# Side-chain swaps in a minibinder against ribosomal protein bS6

The target was the bacterial small ribosomal subunit protein bS6.

Target sequence: MRTYETVVILHPDLIGDELTAQIDKLKGYLEGEQAEILNIDNWGSRKLAYLVRKQPRGTFVLYIYQAPAAAIAEFERRLRIEDSVLKFQTVQLEKGYQAPAEPVAEESEEETASPVAETETAEGEATA

Starting minibinder sequence: SSEEEEEIMRAFKRVVMLADNMGMDEELLEEYLERKGFSPSKIEKIMRKFREYEKYKEELEEQQ

Modelled complex:
């Protein structure tokens, strides 16, 4: 089991409940490969430095997880066939992962009052 | 120190990859580093290397 980070760019038209459903779908792919999710960080829609699949913007979602090395190939295979996934990149984190005590507050303001499940599980303002 | 320089070099390579492969601009790269826990001083050193690298690339392309 090793710690990985996969950065995913989702199509900018994917918003609201559709975005949430897609994020959960990809999480399910990882869990189906026996991955343990450490953090999912949704940065929201951001301007791209250059066009990616003709899009000037994309939604960045960072998945940090522990998985067997074999899981990466299958996860990436599934990412390649998802229409809403514009691009992705996976790296292994050599030093392991320390979950941030709190995601940036600005992104919390972008979250609709979604019931807060995963971010509150990792909660607090402890580093502040 | 040598440990700090190695950390900065690893981070520099990572932000180059993110810029090249994932379309992150400088603002996004700095945010990535902040979320990884880098101090503002280290972020400045990393981004200085990144800007120098980008400038060098532009100069090479202009020599064609």
């Amino acid at each position: 089991m090793r710690t990985y980070e996969t950065v995913v760019i989702l199509h900018p038209d994917l918003i609201g409940d559709e975005l949430t459903a897609q994020i959960d779908k990809l999480k399910g792919y990882l869990e189906g490969e026996q991955a343990e999710i450490l953090n999912i960080d949704n940065w929201g829609s951001r301007k791209l430095a250059y066009l990616v699949r003709k899009q000037p913007r994309g939604t960045f979602v960072l998945y940090i997880y522990q998985a067997p090395a074999a899981a990466i190939a299958e996860f990436e295979r599934r990412l390649r066939i998802e229409d809403s996934v514009l691009k992705f990149q996976t790296v292994q984190l050599e030093k392991g992962y320390q979950a941030p005590a709190e995601p940036v507050a600005e992104e919390s303001e972008e979250e609709t009052a979604s019931p807060v499940a995963e971010t509150e599980t990792a909660e607090g303002e402890a580093t502040a | 120190s040598s440990e700090e320089e190695e950390e900065i070099m690893r981070a520099f390579k990572r932000v180059v990859m993110l810029a090249d492969n994932m379309g992150m601009d400088e603002e996004l790269l700095e945010e990535y580093l902040e979320r990884k826990g880098f101090s503002p001083s280290k972020i400045e050193k990393i981004m200085r290397k990144f800007r120098e690298y980008e400038k060098y690339k532009e100069e090479l392309e202009e020599q064609q």

All structures and changes in binding were predicted by computation, and none was confirmed by experiment.

## 1. Arg35Leu

Swapping Arg35 for leucine in the binder's second helix gave a poorer predicted binder than the starting design, which remained the baseline. The arginine had formed a salt bridge with target Asp41 and rested against Trp43, although it lay near the target's like-charged Arg46. Leucine kept only the Trp43 contact, while binder Glu31 and Tyr32 lost their packing on target Trp43 and Leu62, respectively. These losses apparently outweighed any relief of charge repulsion.

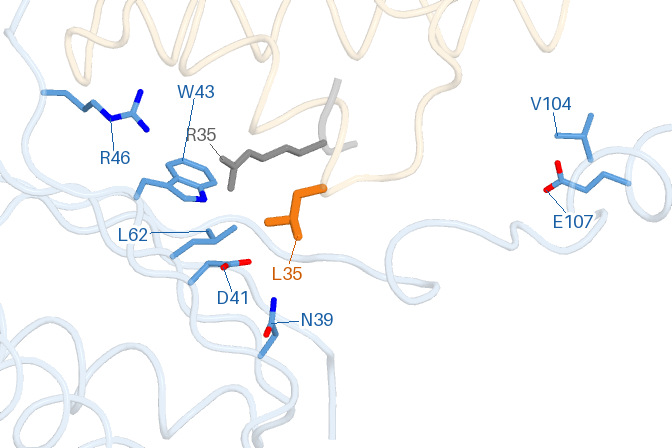
Arg35Leu, with the old side chain in gray, the new one in orange, and target residues including Asp41, Trp43 and Arg46 in blue. Dashes in these pictures mark polar contacts in a single prediction; a bond that most other predictions lack is treated as absent in the text.

## 2. Leu18Trp

Leu18Trp, in the binder's first helix, ranked worse than the baseline. Leucine had only grazed target Val7 and Gln89, whereas tryptophan packed against both and hydrogen-bonded to Gln89. However, the binder also shifted on the target, suggesting that the bulky ring could be accommodated only at a cost to the overall fit.

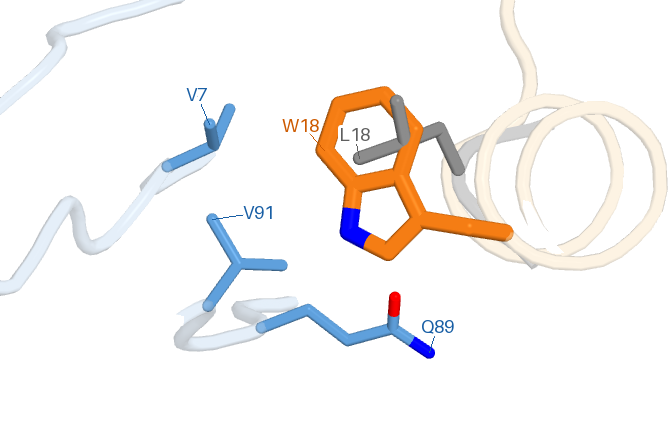
Leu18Trp beside target Val7, Gln89 and Val91, with the old binder overlaid on the new pose.

## 3. Arg35Gln

Arg35Gln was predicted to be harmless but no improvement, and was not adopted. Like leucine, glutamine retained contact with target Trp43 and gave up the salt bridge to Asp41. The bridge therefore seemed dispensable, and glutamine's polar amide may have suited this partly charged surface better than a pure hydrocarbon.

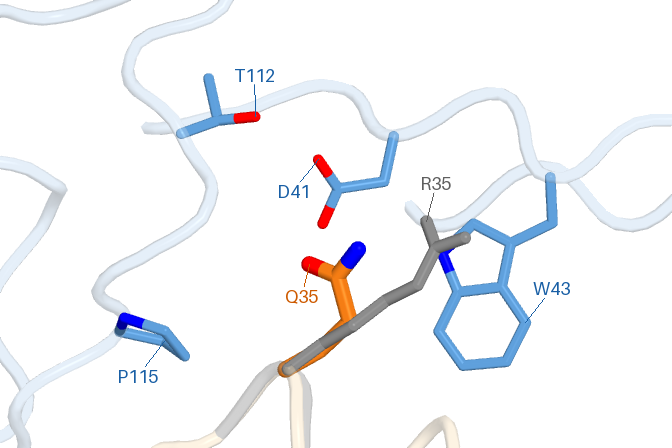
Arg35Gln near target Asp41 and Trp43, with the old binder overlaid on the new pose.

## 4. Gly23Leu

Gly23Leu, in the loop between the binder's first two helices, underperformed in silico. Leucine preserved the main-chain hydrogen bond with target Ala49 and traded a backbone bond to Tyr50 for packing against Tyr50 and Val52. Nearby, binder Asp20 and Asn21 lost their backbone hydrogen bonds to target Tyr50 and Lys87, respectively. The large side chain probably unsettled the end of the first helix.

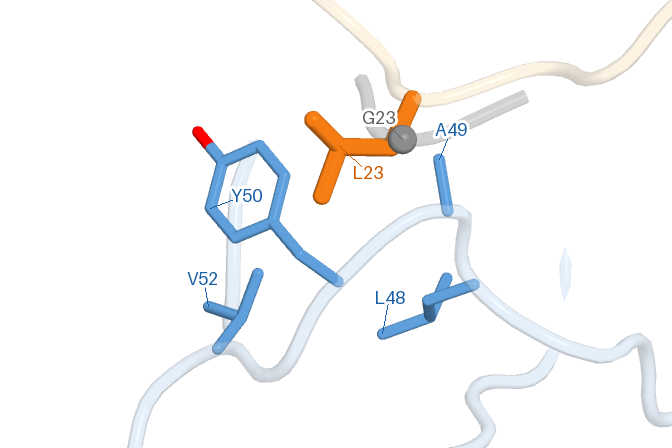
Gly23Leu beside target Leu48, Ala49, Tyr50 and Val52.

## 5. Met22Asn

The candidate carrying Met22Asn, at the end of the binder's first helix, ranked worse. Methionine had reached across the target's sheet to Val7, Ile9, Lys87, Phe88 and Gln89. Asparagine retained only Val7 and Gln89, and new packing of binder Asn21 on target Gln89 did not compensate. A short polar group was probably a poor match for this largely hydrophobic patch.

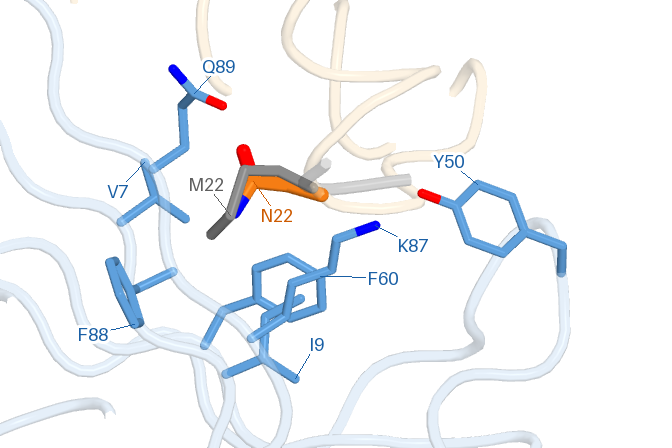
Met22Asn among target residues including Val7, Ile9, Phe88 and Gln89.

## 6. Glu31Arg

Glu31Arg, in the binder's second helix, was predicted to be very harmful. Glutamate had lain against target Trp43 and paired with Arg46, whereas arginine lost both interactions and brought a positive charge close to Arg46. The binder moved, and its Glu27 took over the salt bridge. Binder Gly23, Tyr32 and Arg35 also lost their respective contacts with target Ala49, Leu62 and Trp43. Local repulsion thus appeared to disrupt much of the interface.

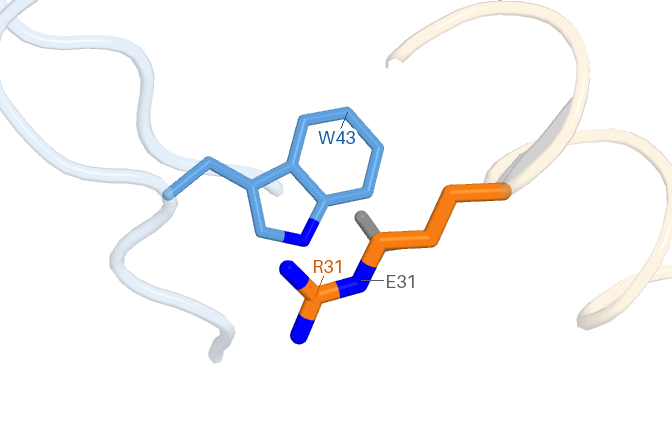
Glu31Arg beside target Trp43, with the old binder overlaid on the new pose.

## 7. Met22Tyr

Met22Tyr produced a far poorer predicted binder. The candidate could not be placed reliably on the target, so its contacts could not be compared with the baseline's. A rigid aromatic ring may have been unable to fit where the flexible methionine had settled among target Val7, Ile9 and Phe88.

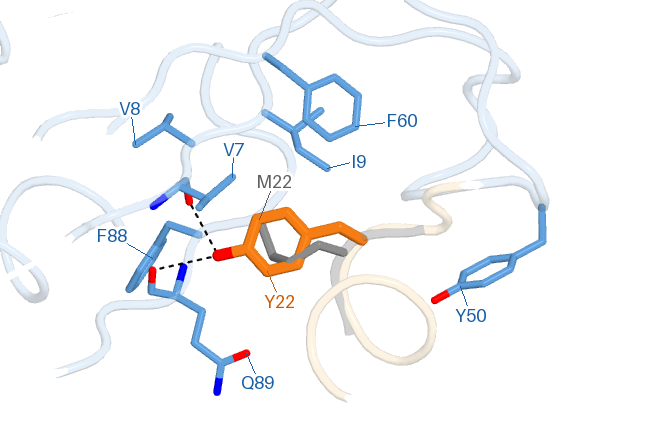
Met22Tyr with target residues including Val7, Ile9, Phe60 and Phe88.

## 8. Glu59Arg

Glu59Arg, in the binder's third helix, ranked level with the baseline and was not kept. Neither residue made a lasting contact with the target, which probably explained why the charge reversal was tolerated. Binder Asn21 gained packing on target Gln89, with no evident benefit.

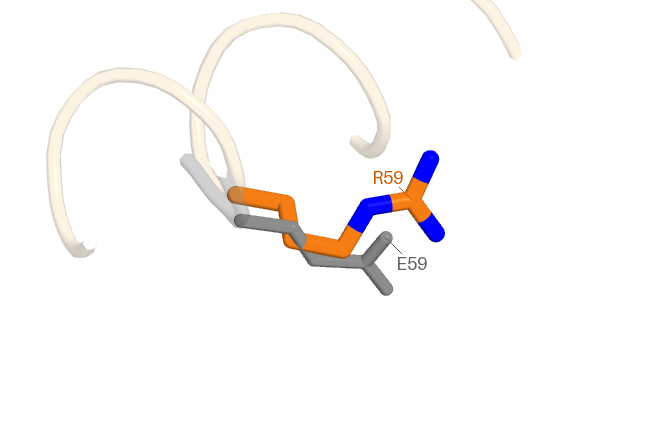
Glu59Arg, with no target residue near enough to be drawn.

## 9. Asp20Leu

Asp20Leu, late in the binder's first helix, underperformed the baseline in silico. The backbone hydrogen bond to target Tyr50 survived, binder Leu18 and Asn21 gained contacts with target Gln89, and binder Arg35 no longer sat close to target Arg46. These changes looked neutral or favorable, so the contacts did not explain the result.

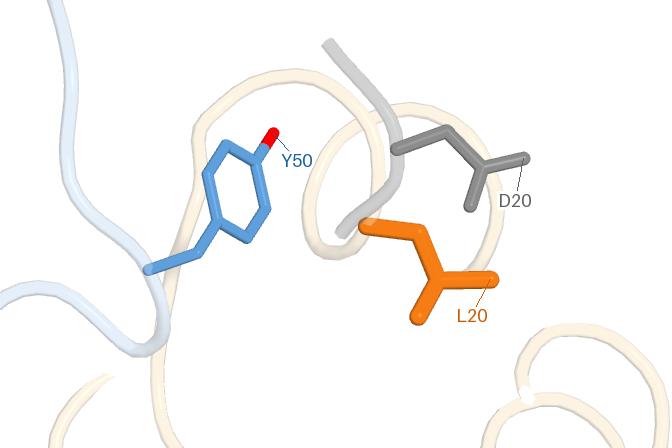
Asp20Leu beside target Tyr50.

## 10. Arg35Tyr

The Arg35Tyr candidate ranked about the same as the baseline, and arginine was retained. Tyrosine replaced the salt bridge with a hydrogen bond to target Asn39 and packed against the target's Asp41, Trp43, Leu62, Ile64 and Pro100. The broader footprint brought no net gain, but the result again suggested that a side chain with a polar group could stand in for arginine.

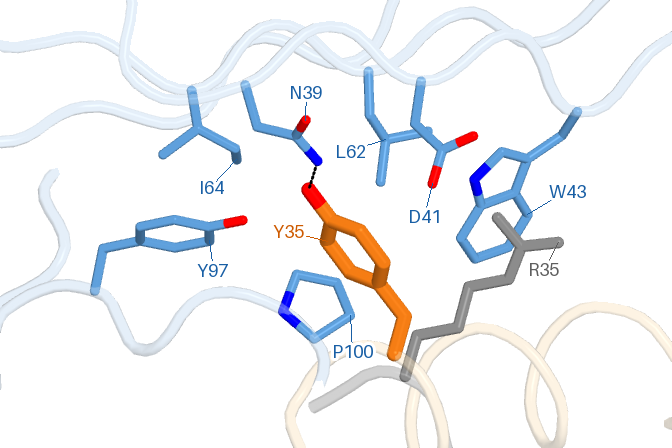
Arg35Tyr among target residues including Asn39, Asp41, Trp43, Leu62 and Ile64.

## 11. Met24Val

Met24Val, in the binder's loop, was predicted to be harmful. Methionine had touched both Trp43 and Phe60 of the target. Valine reached only Phe60, and the binder changed position. The short, branched side chain apparently could not span these aromatic residues.

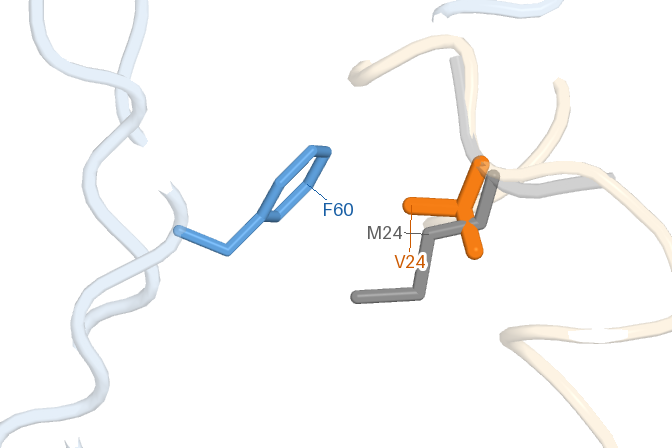
Met24Val beside target Phe60, with the old binder overlaid on the new pose.

## 12. Gly23Ala

Gly23Ala gave a better predicted binder and became the new baseline. Alanine kept the main-chain hydrogen bond with target Ala49 and, although the backbone bond to Tyr50 was lost, packed against Leu48 and Tyr50. Unlike leucine, it did so without costing binder Asp20 and Asn21 their hydrogen bonds. A methyl group seemed large enough to meet the target's loop without crowding it.

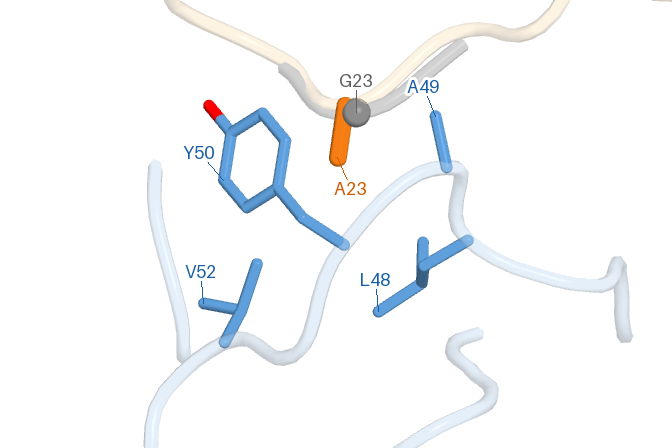
Gly23Ala beside target Leu48, Ala49, Tyr50 and Val52.

## 13. Met22Pro

Met22Pro ranked far worse than the new baseline. Of methionine's partners on the target, proline retained only Lys87. Binder Ala23 also lost its contact with target Leu48, although binder Met17 gained one with target Val91. Proline has little reach and lacks a backbone amide hydrogen, so it may have both vacated the hydrophobic patch and distorted the helix end.

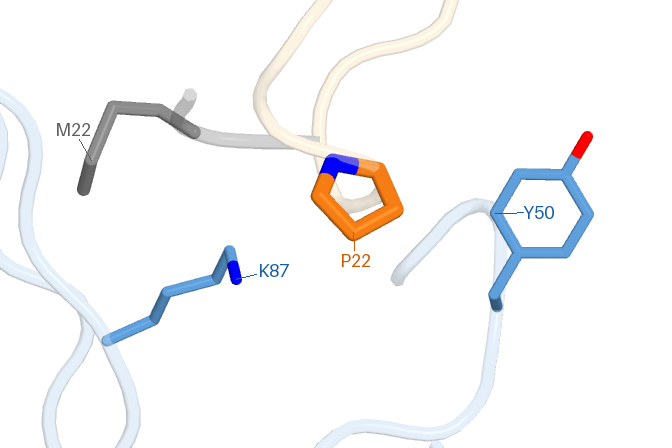
Met22Pro near target Tyr50 and Lys87, with the old binder overlaid on the new pose.

## 14. Met24Ile

The Met24Ile candidate was a poorer predicted binder. Like valine, isoleucine held target Phe60 but lost Trp43, and a new contact between binder Met17 and target Gln89 did not make up the difference. Because isoleucine is hydrophobic and similar in volume to methionine, the result pointed to a need for a long, unbranched shape.

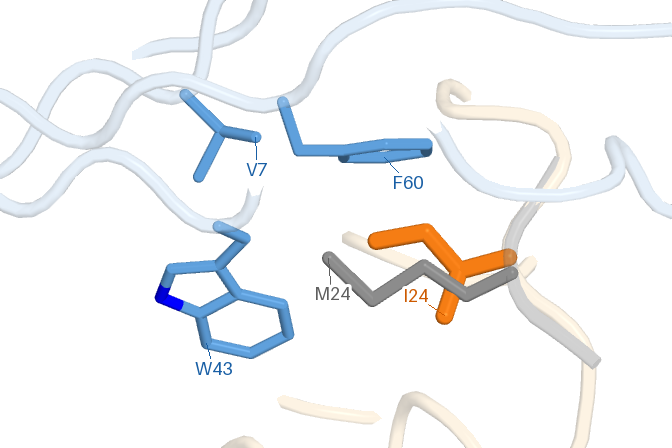
Met24Ile with target Val7, Trp43 and Phe60.

## 15. Lys36Leu

Lys36Leu, in the binder's second helix, was predicted to be harmful. Lysine had formed a salt bridge with target Glu5, whereas leucine only brushed Glu5 and Ile64. Binder Met17 and Asn21 gained contacts with target Gln89, as did binder Met22 with target Val8, but the lost charge pair probably mattered more.

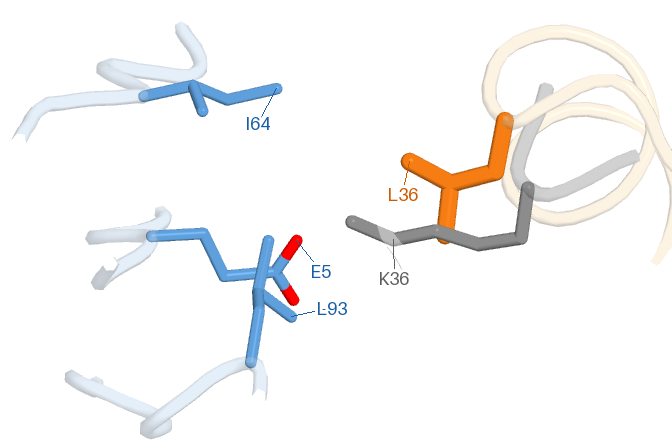
Lys36Leu near target Glu5, Ile64 and Leu93.

## 16. Asn21Asp

Asn21Asp, in the binder's first helix, outperformed the baseline in silico and was carried forward with Gly23Ala. In the baseline, asparagine had made backbone hydrogen bonds to target Tyr50 and Lys87. Aspartate kept only the latter and added a hydrogen bond to target Gln89.

Binder Arg14 also recovered interactions seen in the starting design: a salt bridge with target Glu5, a hydrogen bond to Gln89 and packing on Val91. The carboxylate, a good hydrogen-bond acceptor, may have helped seat the first helix against the target's sheet.

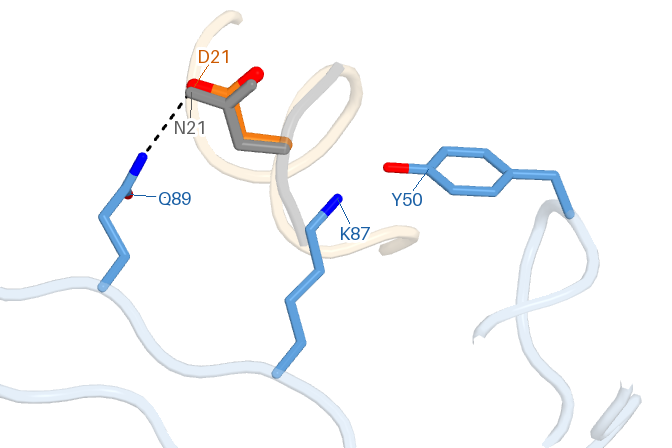
Asn21Asp with target Tyr50, Lys87 and Gln89.

## 17. Arg35Ile

Arg35Ile ranked worse than the updated baseline. Isoleucine still touched target Trp43 but could not pair with Asp41, and binder Glu31 lost its own packing on that tryptophan. Leucine had caused the same losses, whereas glutamine and tyrosine had spared the Glu31 contact. This supported the inference that purely aliphatic side chains were ill suited to the position.

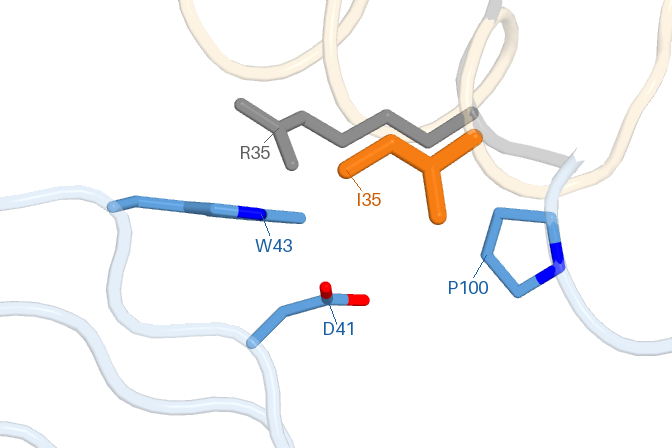
Arg35Ile near target Asp41, Trp43 and Pro100.

## 18. Arg10Lys

Arg10Lys, in the binder's first helix, was predicted to be harmless but brought no gain, so the baseline stood. Arginine had made only marginal contact with target Glu94, while lysine formed a salt bridge with it. Charge pairs at the rim of an interface compete with water, which may explain why this one added so little.

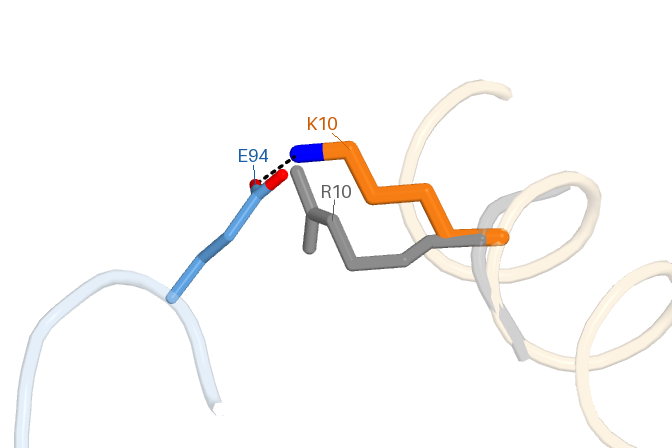
Arg10Lys beside target Glu94.

## Final design and target preferences

The best design combined Gly23Ala and Asn21Asp. It was a far better predicted binder than the starting design, and its interface was modelled with confidence.

Final sequence: SSEEEEEIMRAFKRVVMLADDMAMDEELLEEYLERKGFSPSKIEKIMRKFREYEKYKEELEEQQ

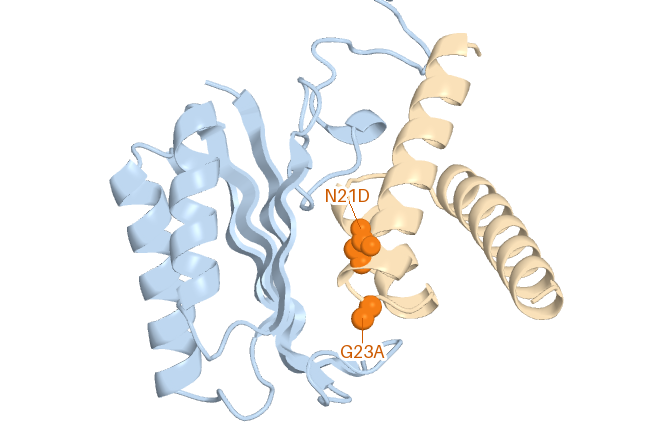
The final complex, with the target in pale blue, the binder in pale orange, and the side chains from Asn21Asp and Gly23Ala as orange spheres.

The predictions favored a closely fitted hydrophobic center built on long, flexible side chains. Binder Met22 covered the target's sheet around Val7, Ile9 and Phe88, and binder Met24 spanned target Trp43 and Phe60. Between them, binder position 23 did best with alanine, small enough to sit against the target's Leu48 to Tyr50 loop. Binder Leu28 and Tyr32 also packed around target Trp43, but were never varied.

Around this center, the predictions favored complementary polar groups: binder Asp21 for target Gln89, acidic Glu31 for target Arg46, and basic Lys36 for target Glu5, which the untested binder Arg14 also engaged. Binder position 35 accepted arginine, glutamine or tyrosine, all capable of hydrogen bonding.

The binder changes to avoid, by these predictions, were above all a positive charge at 31 and tyrosine or proline at 22. Also disfavored were asparagine at 22, β-branched residues at 24, tryptophan at 18, leucine at 20, 23 or 36, and leucine or isoleucine at 35. Added contacts alone did not ensure a better rank, and the predicted gains came from modest swaps that largely preserved the surrounding interactions.